The target was a tail terminator, a protein that caps the tail of a bacteriophage. Its binding site was a patch of strands flanked by loops, with acidic residues beside exposed hydrophobic ones.

Target sequence: MTVVLPDWYEEAFVNVENLFIDIFTDLLPDYESGCWAPDDWLADEIEVKPTIWFFRLPGGRVDWDGRKDECQLQVMVVTGSRDDSWRLMDFVRAMLLPMQGDKYKMADGYTAQIRCAGEVAGPQLLTPGQRIDTRVVTATFKVSVSMKSAKNYKQKLYELWQALRGS

Starting minibinder, 79 residues: SPRRYSERGVRNFMIMLYRTFHAAHPGDAAGKARIRAIFDEVDADDDDAVEAALDELEEIMRAAGLLEEYEYLRRIFLN

The predicted pose of the binder on its target:
Amino acid sequence: MTVVLPDWYEEAFVNVENLFIDIFTDLLPDYESGCWAPDDWLADEIEVKPTIWFFRLPGGRVDWDGRKDECQLQVMVVTGSRDDSWRLMDFVRAMLLPMQGDKYKMADGYTAQIRCAGEVAGPQLLTPGQRIDTRVVTATFKVSVSMKSAKNYKQKLYELWQALRGS
Amino acid sequence: SPRRYSERGVRNFMIMLYRTFHAAHPGDAAGKARIRAIFDEVDADDDDAVEAALDELEEIMRAAGLLEEYEYLRRIFLN
Repeated sequence: MTVVLPDWYEEAFVNVENLFIDIFTDLLPDYESGCWAPDDWLADEIEVKPTIWFFRLPGGRVDWDGRKDECQLQVMVVTGSRDDSWRLMDFVRAMLLPMQGDKYKMADGYTAQIRCAGEVAGPQLLTPGQRIDTRVVTATFKVSVSMKSAKNYKQKLYELWQALRGS
Repeated sequence: SPRRYSERGVRNFMIMLYRTFHAAHPGDAAGKARIRAIFDEVDADDDDAVEAALDELEEIMRAAGLLEEYEYLRRIFLN
């Protein structure tokens, strides 16, 4: 089922996970960026394509006056080797940490401005042993993404509610 | 009441748990088959079903000497 919203609504927020998925898909088109583990990893033998996952963590906030959506972004890198996972995470850190209003043009035509305020938690290897074929390195970043709109709907809502109750 | 688990978190957790179990016990076909069955059966929209699945997966991992790994995966994917 596709969500349809009223014509008078202007989209206010960037999908932060999709933004970073799109950025890293552009930067590393031969690898996988996303937020879902593939179901075909429930098999004995797999070929692990280098993978980057982006998760928006709960507990963010909106600076409405500054038109900023602030959150923590957890990033997980998964590859077939410890060294490759560290190297790929180092690349992610090198791209994100210097962002101070960097611009990215999204597919819908909106140009997002991105800030990284730093790491909440630095890189950590999640490995239970030497024989695992999926090596995970995770880090969490504080990010701020510009909002598409900060439109006020008080008058529109008042008019709608008056029409519904006035009948 | 609010949902305690997201479908994405539960599925990612179980898939990565399977990879961890396979890496440690590649020859334990019965254990791997049970983990896959739990993944296929769990209703991620039912918090009680998820809790029951997590309890069984914890026991599987404990018996396999992988309790620390279970705890790490749970913390990362299920918060």

Every structure and binding effect described here was predicted by computer, not measured.

The binder's first helix lay along the target stretch from Cys35 to Ile46, with support from its second helix. Its fourth helix reached the target's Trp53 and Met76 on the strands, and the loop around Leu126. All swaps below were made in the binder.

The first variant, Glu69→Leu with Phe77→Val, ranked lower than the starting design. In the fourth helix, Phe77 had rested on target Trp53 and Met76, whereas valine only grazed Met76 and Leu126. Leu69 also lost glutamate's contact with target Pro128, so looser packing at either position may have been responsible.

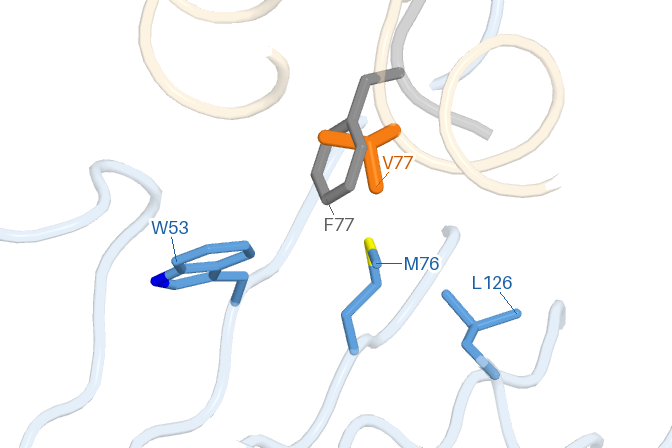
Phe77→Val near target Trp53, Met76 and Leu126, with the old side chain gray, the new one orange and the target's residues blue. Each close-up shows one of several predicted models, with close polar atoms joined by dashes; the text goes by what most predictions agree on, which may be fewer bonds.

Pro26→Tyr with Phe39→Val ranked lower than the start. Position 26, in a loop, had no lasting target contact either way. In the second helix, valine kept phenylalanine's contact with target Leu42 but no longer reached target Asp39, a plausible cost of shortening the side chain.

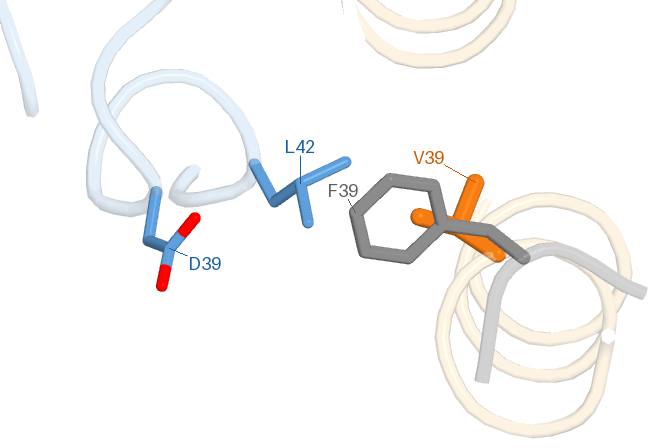
Phe39→Val beside target Asp39 and Leu42.

Phe39→Arg with Ile76→Tyr ranked higher and became the best design so far. Arginine still lay against target Leu42 and added a salt bridge to target Asp39. In the fourth helix, tyrosine left target Met76 but kept Leu126, reached Thr138 and hydrogen-bonded to Gln124. Both side chains combine a packing surface with a polar tip, which probably suited this mixed site, though their contributions could not be separated.

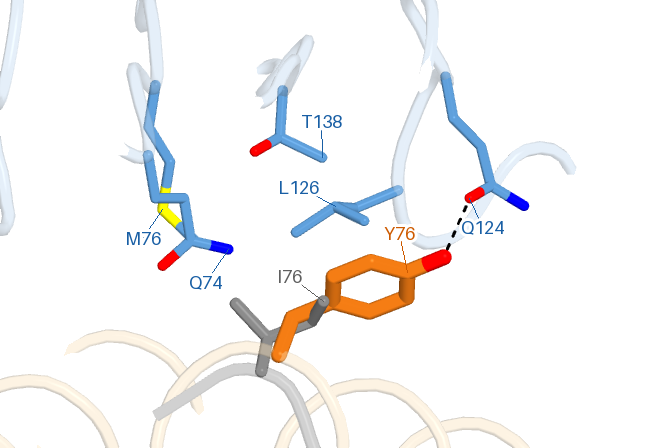
Ile76→Tyr among target Gln74, Met76, Gln124, Leu126 and Thr138.

Built on that design, His22→Gln with Arg39→Lys ranked far lower. Gln22, in the first helix, preserved the hydrogen bond to the backbone of target Asp44, and Lys39 preserved the salt bridge and packing. Binder Arg19 lost its own bond to that backbone, but other hydrogen bonds appeared, so the contacts did not explain such a large drop.

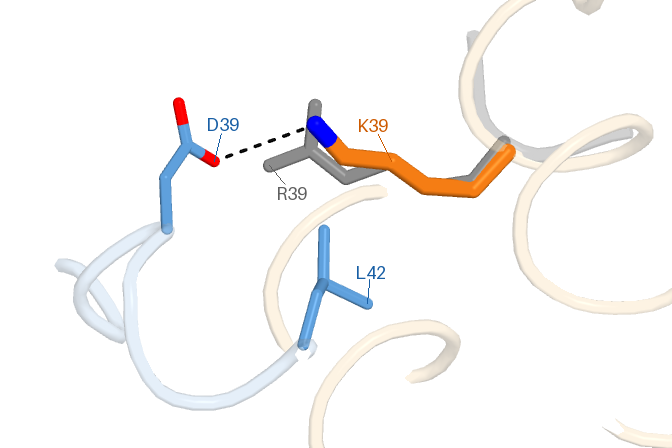
Arg39→Lys next to target Asp39 and Leu42.

The variant carrying Ile15→Arg and Arg19→His ranked far lower than the best design so far. It could not be placed reliably on the target. In the first helix, Ile15 had nestled against target Ala37, Trp41 and Leu42, while Arg19 had hydrogen-bonded to the backbone of target Trp41, Ala43 and Asp44 and paired with Asp133. A charge probably fitted the hydrophobic patch poorly, and histidine lacks arginine's reach.

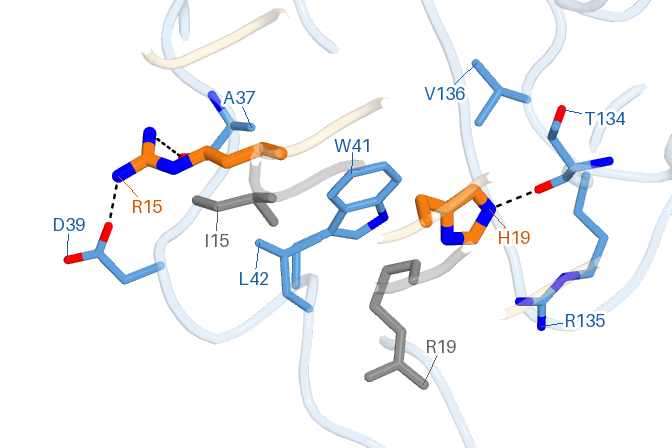
Arg19→His and Ile15→Arg with target residues including Ala37, Trp41, Leu42 and Thr134.

Pairing Ala23→Val with Glu69→Gln also gave a far lower rank. Ala23, in the first helix, had touched target Ile132, and Glu69 had by then been lying against target Thr127 and hydrogen-bonding to Gln130. No dependable arrangement of the complex emerged, leaving the cause unclear.

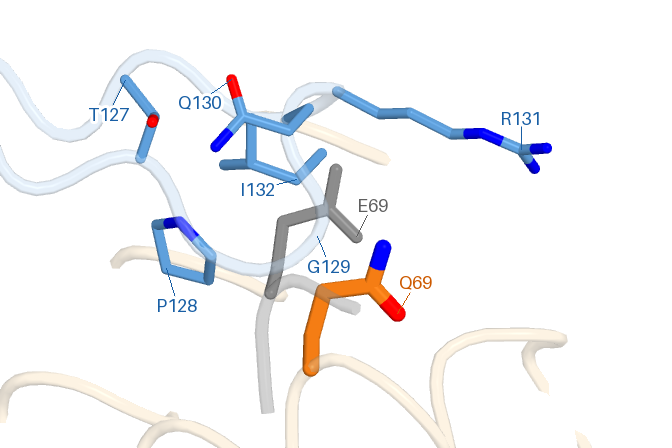
Glu69→Gln alongside the target loop from Thr127 to Ile132.

Arg8→Lys with Tyr76→Gly ranked lower. In the first helix, lysine retained the salt bridge to target Glu17 and the packing against Cys35 and Trp36, but lost Phe55. Glycine made a backbone hydrogen bond to target Gln74 while giving up tyrosine's contacts with Gln124, Leu126 and Thr138. Either loss could have mattered.

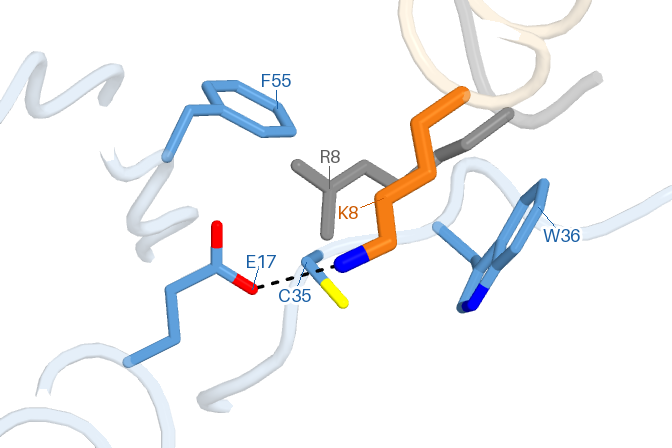
Arg8→Lys facing target Glu17, Cys35, Trp36 and Phe55.

Glu69→Asn with Tyr72→Leu ranked higher, and both swaps joined Arg39 and Tyr76 in the best design so far. Asn69 gave up target Thr127 and Gln130 and only brushed Pro128. Leu72 settled against target Leu126, whereas tyrosine had touched Pro128. Binder Tyr76 gained a backbone hydrogen bond to target Gln74 and packing against Gln124, suggesting that the smaller side chains let the fourth helix sit more comfortably.

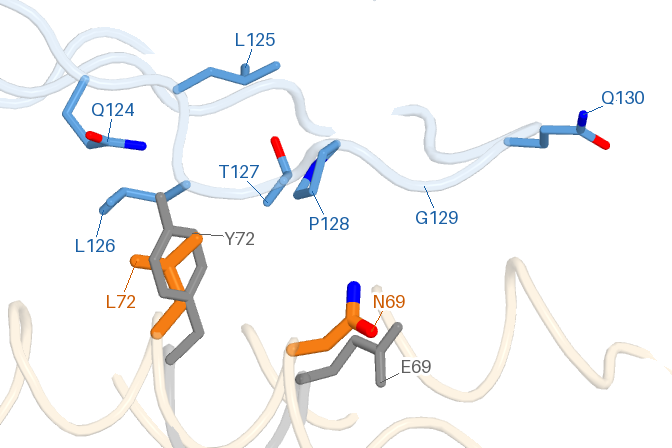
Tyr72→Leu and Glu69→Asn along the target loop from Gln124 to Gln130.

Against this new design, Ile15→Thr with Ala23→Val ranked far lower. Threonine, smaller and more polar than isoleucine, held on to target Ala37 but lost Trp41 and Leu42. Valine kept target Ile132 and added Asp133. Lost hydrophobic packing was a likely cause, but Val23 had also appeared in an earlier steep drop and may have contributed.

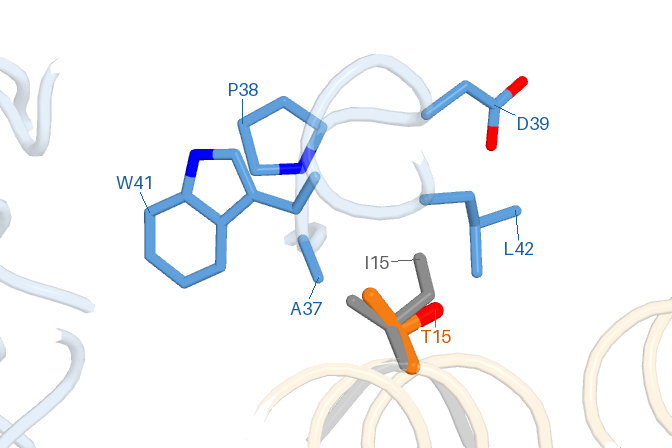
Ile15→Thr near target Ala37, Trp41 and Leu42.

With Met16→Lys and Asn79→Ser, the variant ranked far lower. Its position on the target was uncertain. Met16, in the first helix, had leaned on target Trp41, and the terminal Asn79 had hydrogen-bonded to target Gln74. Burying lysine's charge in a hydrophobic spot may have been costly, although serine's share was unknown.

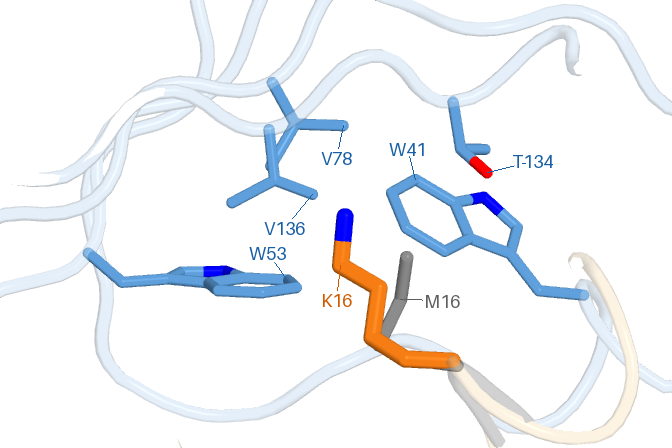
Met16→Lys, overlaid on the earlier design's pose, near target Trp41, Trp53 and Val136.

Ile15→Ala with Arg19→Phe ranked far lower. Of isoleucine's partners, alanine kept only target Trp41. Phenylalanine touched target Trp41 and Val48 but could supply neither arginine's hydrogen bonds nor its salt bridge. The binder shifted, and its Arg11 lost a salt bridge to target Asp39, suggesting that the original pair had helped hold the first helix in place.

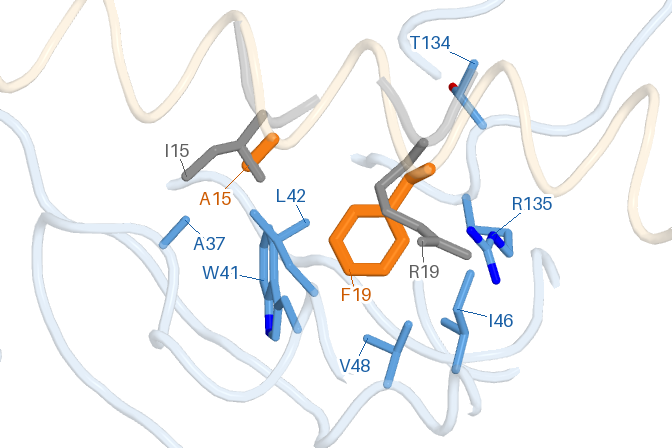
Arg19→Phe and Ile15→Ala amid target Ala37, Trp41, Leu42, Ile46 and Val48.

Combining Phe77→Leu and Asn79→Gly lowered the rank. Leucine stayed on target Met76 but lost Trp53, and glycine dropped the hydrogen bond to target Gln74. As with valine earlier, a smaller aliphatic residue seemed an incomplete substitute for the ring, though neither swap at position 77 was tested alone.

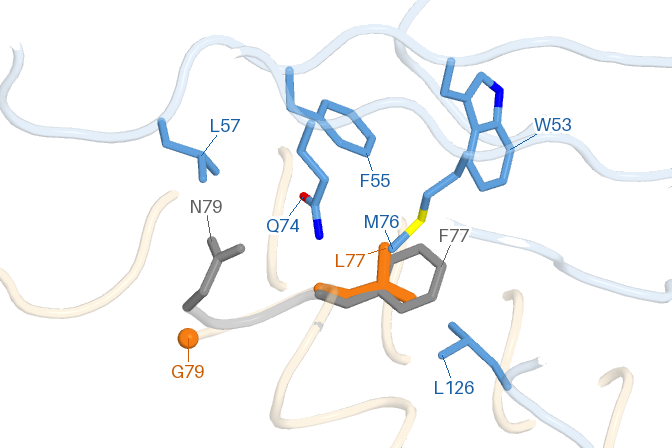
Phe77→Leu and Asn79→Gly near target Trp53, Gln74 and Met76.

Arg8→His with Arg19→Gln ranked far lower. The prediction gave no trustworthy placement, so the new contacts were unknown. The arginines had paired with target Glu17 and Asp133, respectively, and shorter, largely neutral replacements would probably sustain neither salt bridge.

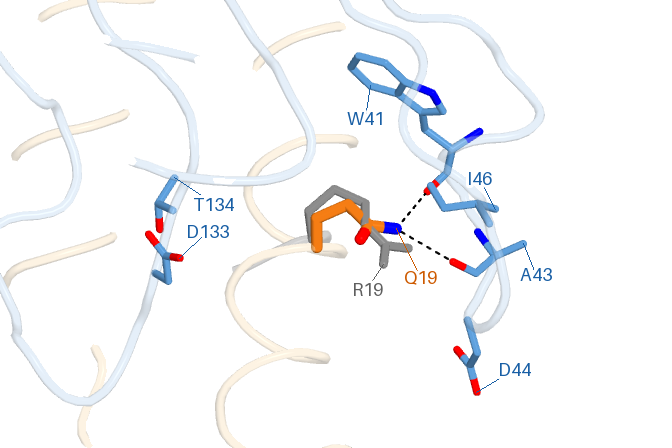
Arg19→Gln with target Trp41, Ala43, Asp44 and Asp133.

The variant with Arg8→Tyr and Ala24→Gly ranked lower. Tyrosine remained against target Cys35 and Trp36 but lost Phe55 and the salt bridge to Glu17, and binder Tyr18 lost its hydrogen bond to target Asp44. Position 24 made no consistent contact before or after, although glycine may have loosened the first helix.

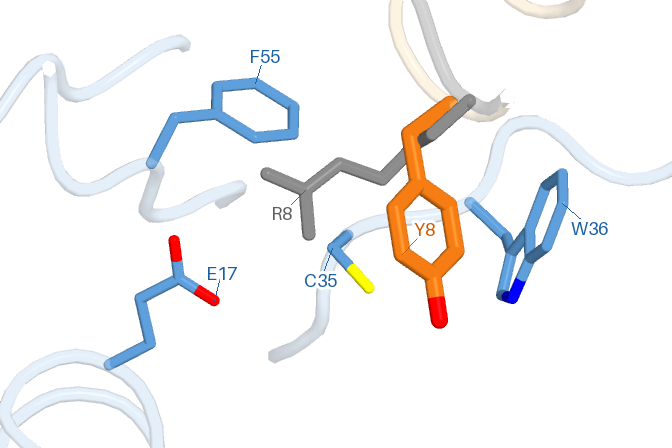
Arg8→Tyr beside target Glu17, Cys35, Trp36 and Phe55.

Arg11→Tyr with Arg19→Asp ranked far lower. The binder could not be positioned with confidence. Arg11 had lain on target Trp36 and paired with Asp39, a charge pairing that tyrosine cannot make. Aspartate at position 19 would probably have been repelled by target Asp44 and Asp133.

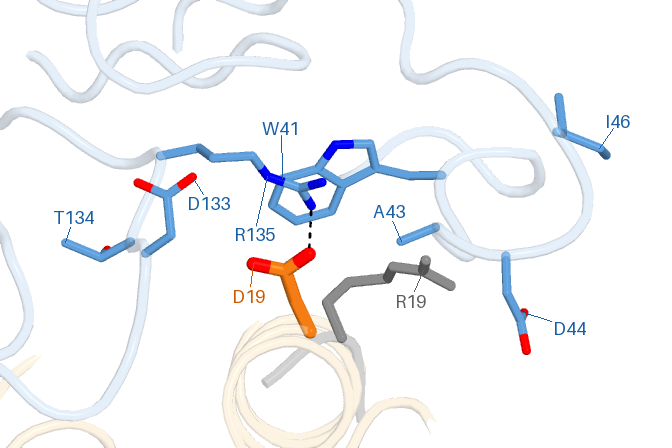
Arg19→Asp among target Trp41, Asp44, Asp133 and Arg135.

The best design overall carried Phe39→Arg, Glu69→Asn, Tyr72→Leu and Ile76→Tyr. It ranked far higher than the start, and its interface was predicted with confidence.

Final sequence: SPRRYSERGVRNFMIMLYRTFHAAHPGDAAGKARIRAIRDEVDADDDDAVEAALDELEEIMRAAGLLENYELLRRYFLN

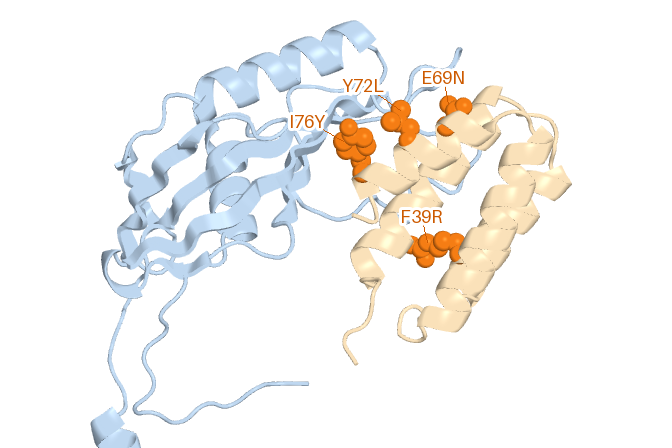
The final complex, with the target pale blue, the binder pale orange and the side chains that differ from the start shown as orange spheres.

Against this target, the predictions favored a binder that met acidic residues with long, positive side chains: Arg8 for target Glu17, Arg11 and Arg39 for target Asp39, and Arg19 for target Asp133 and the backbone around Ala43. Between these, they favored hydrophobic Ile15 and Met16 against target Trp41, with binder Tyr18 and His22 engaging target Asp44 and a small alanine at position 23. On the fourth helix, the preferred set was a short Asn69, Leu72 against target Leu126, Tyr76 near target Gln124 and Thr138, and aromatic Phe77 over target Trp53 and Met76.

Because the swaps came in pairs, advice on any single position remained an inference. The predictions argued most strongly against replacing Arg19, shrinking Ile15, or putting polar or charged residues at positions 15 and 16. They also disfavored trimming the rings at 76 and 77, and treating lysine as equivalent to arginine at 8 or 39, even when the salt bridge survived.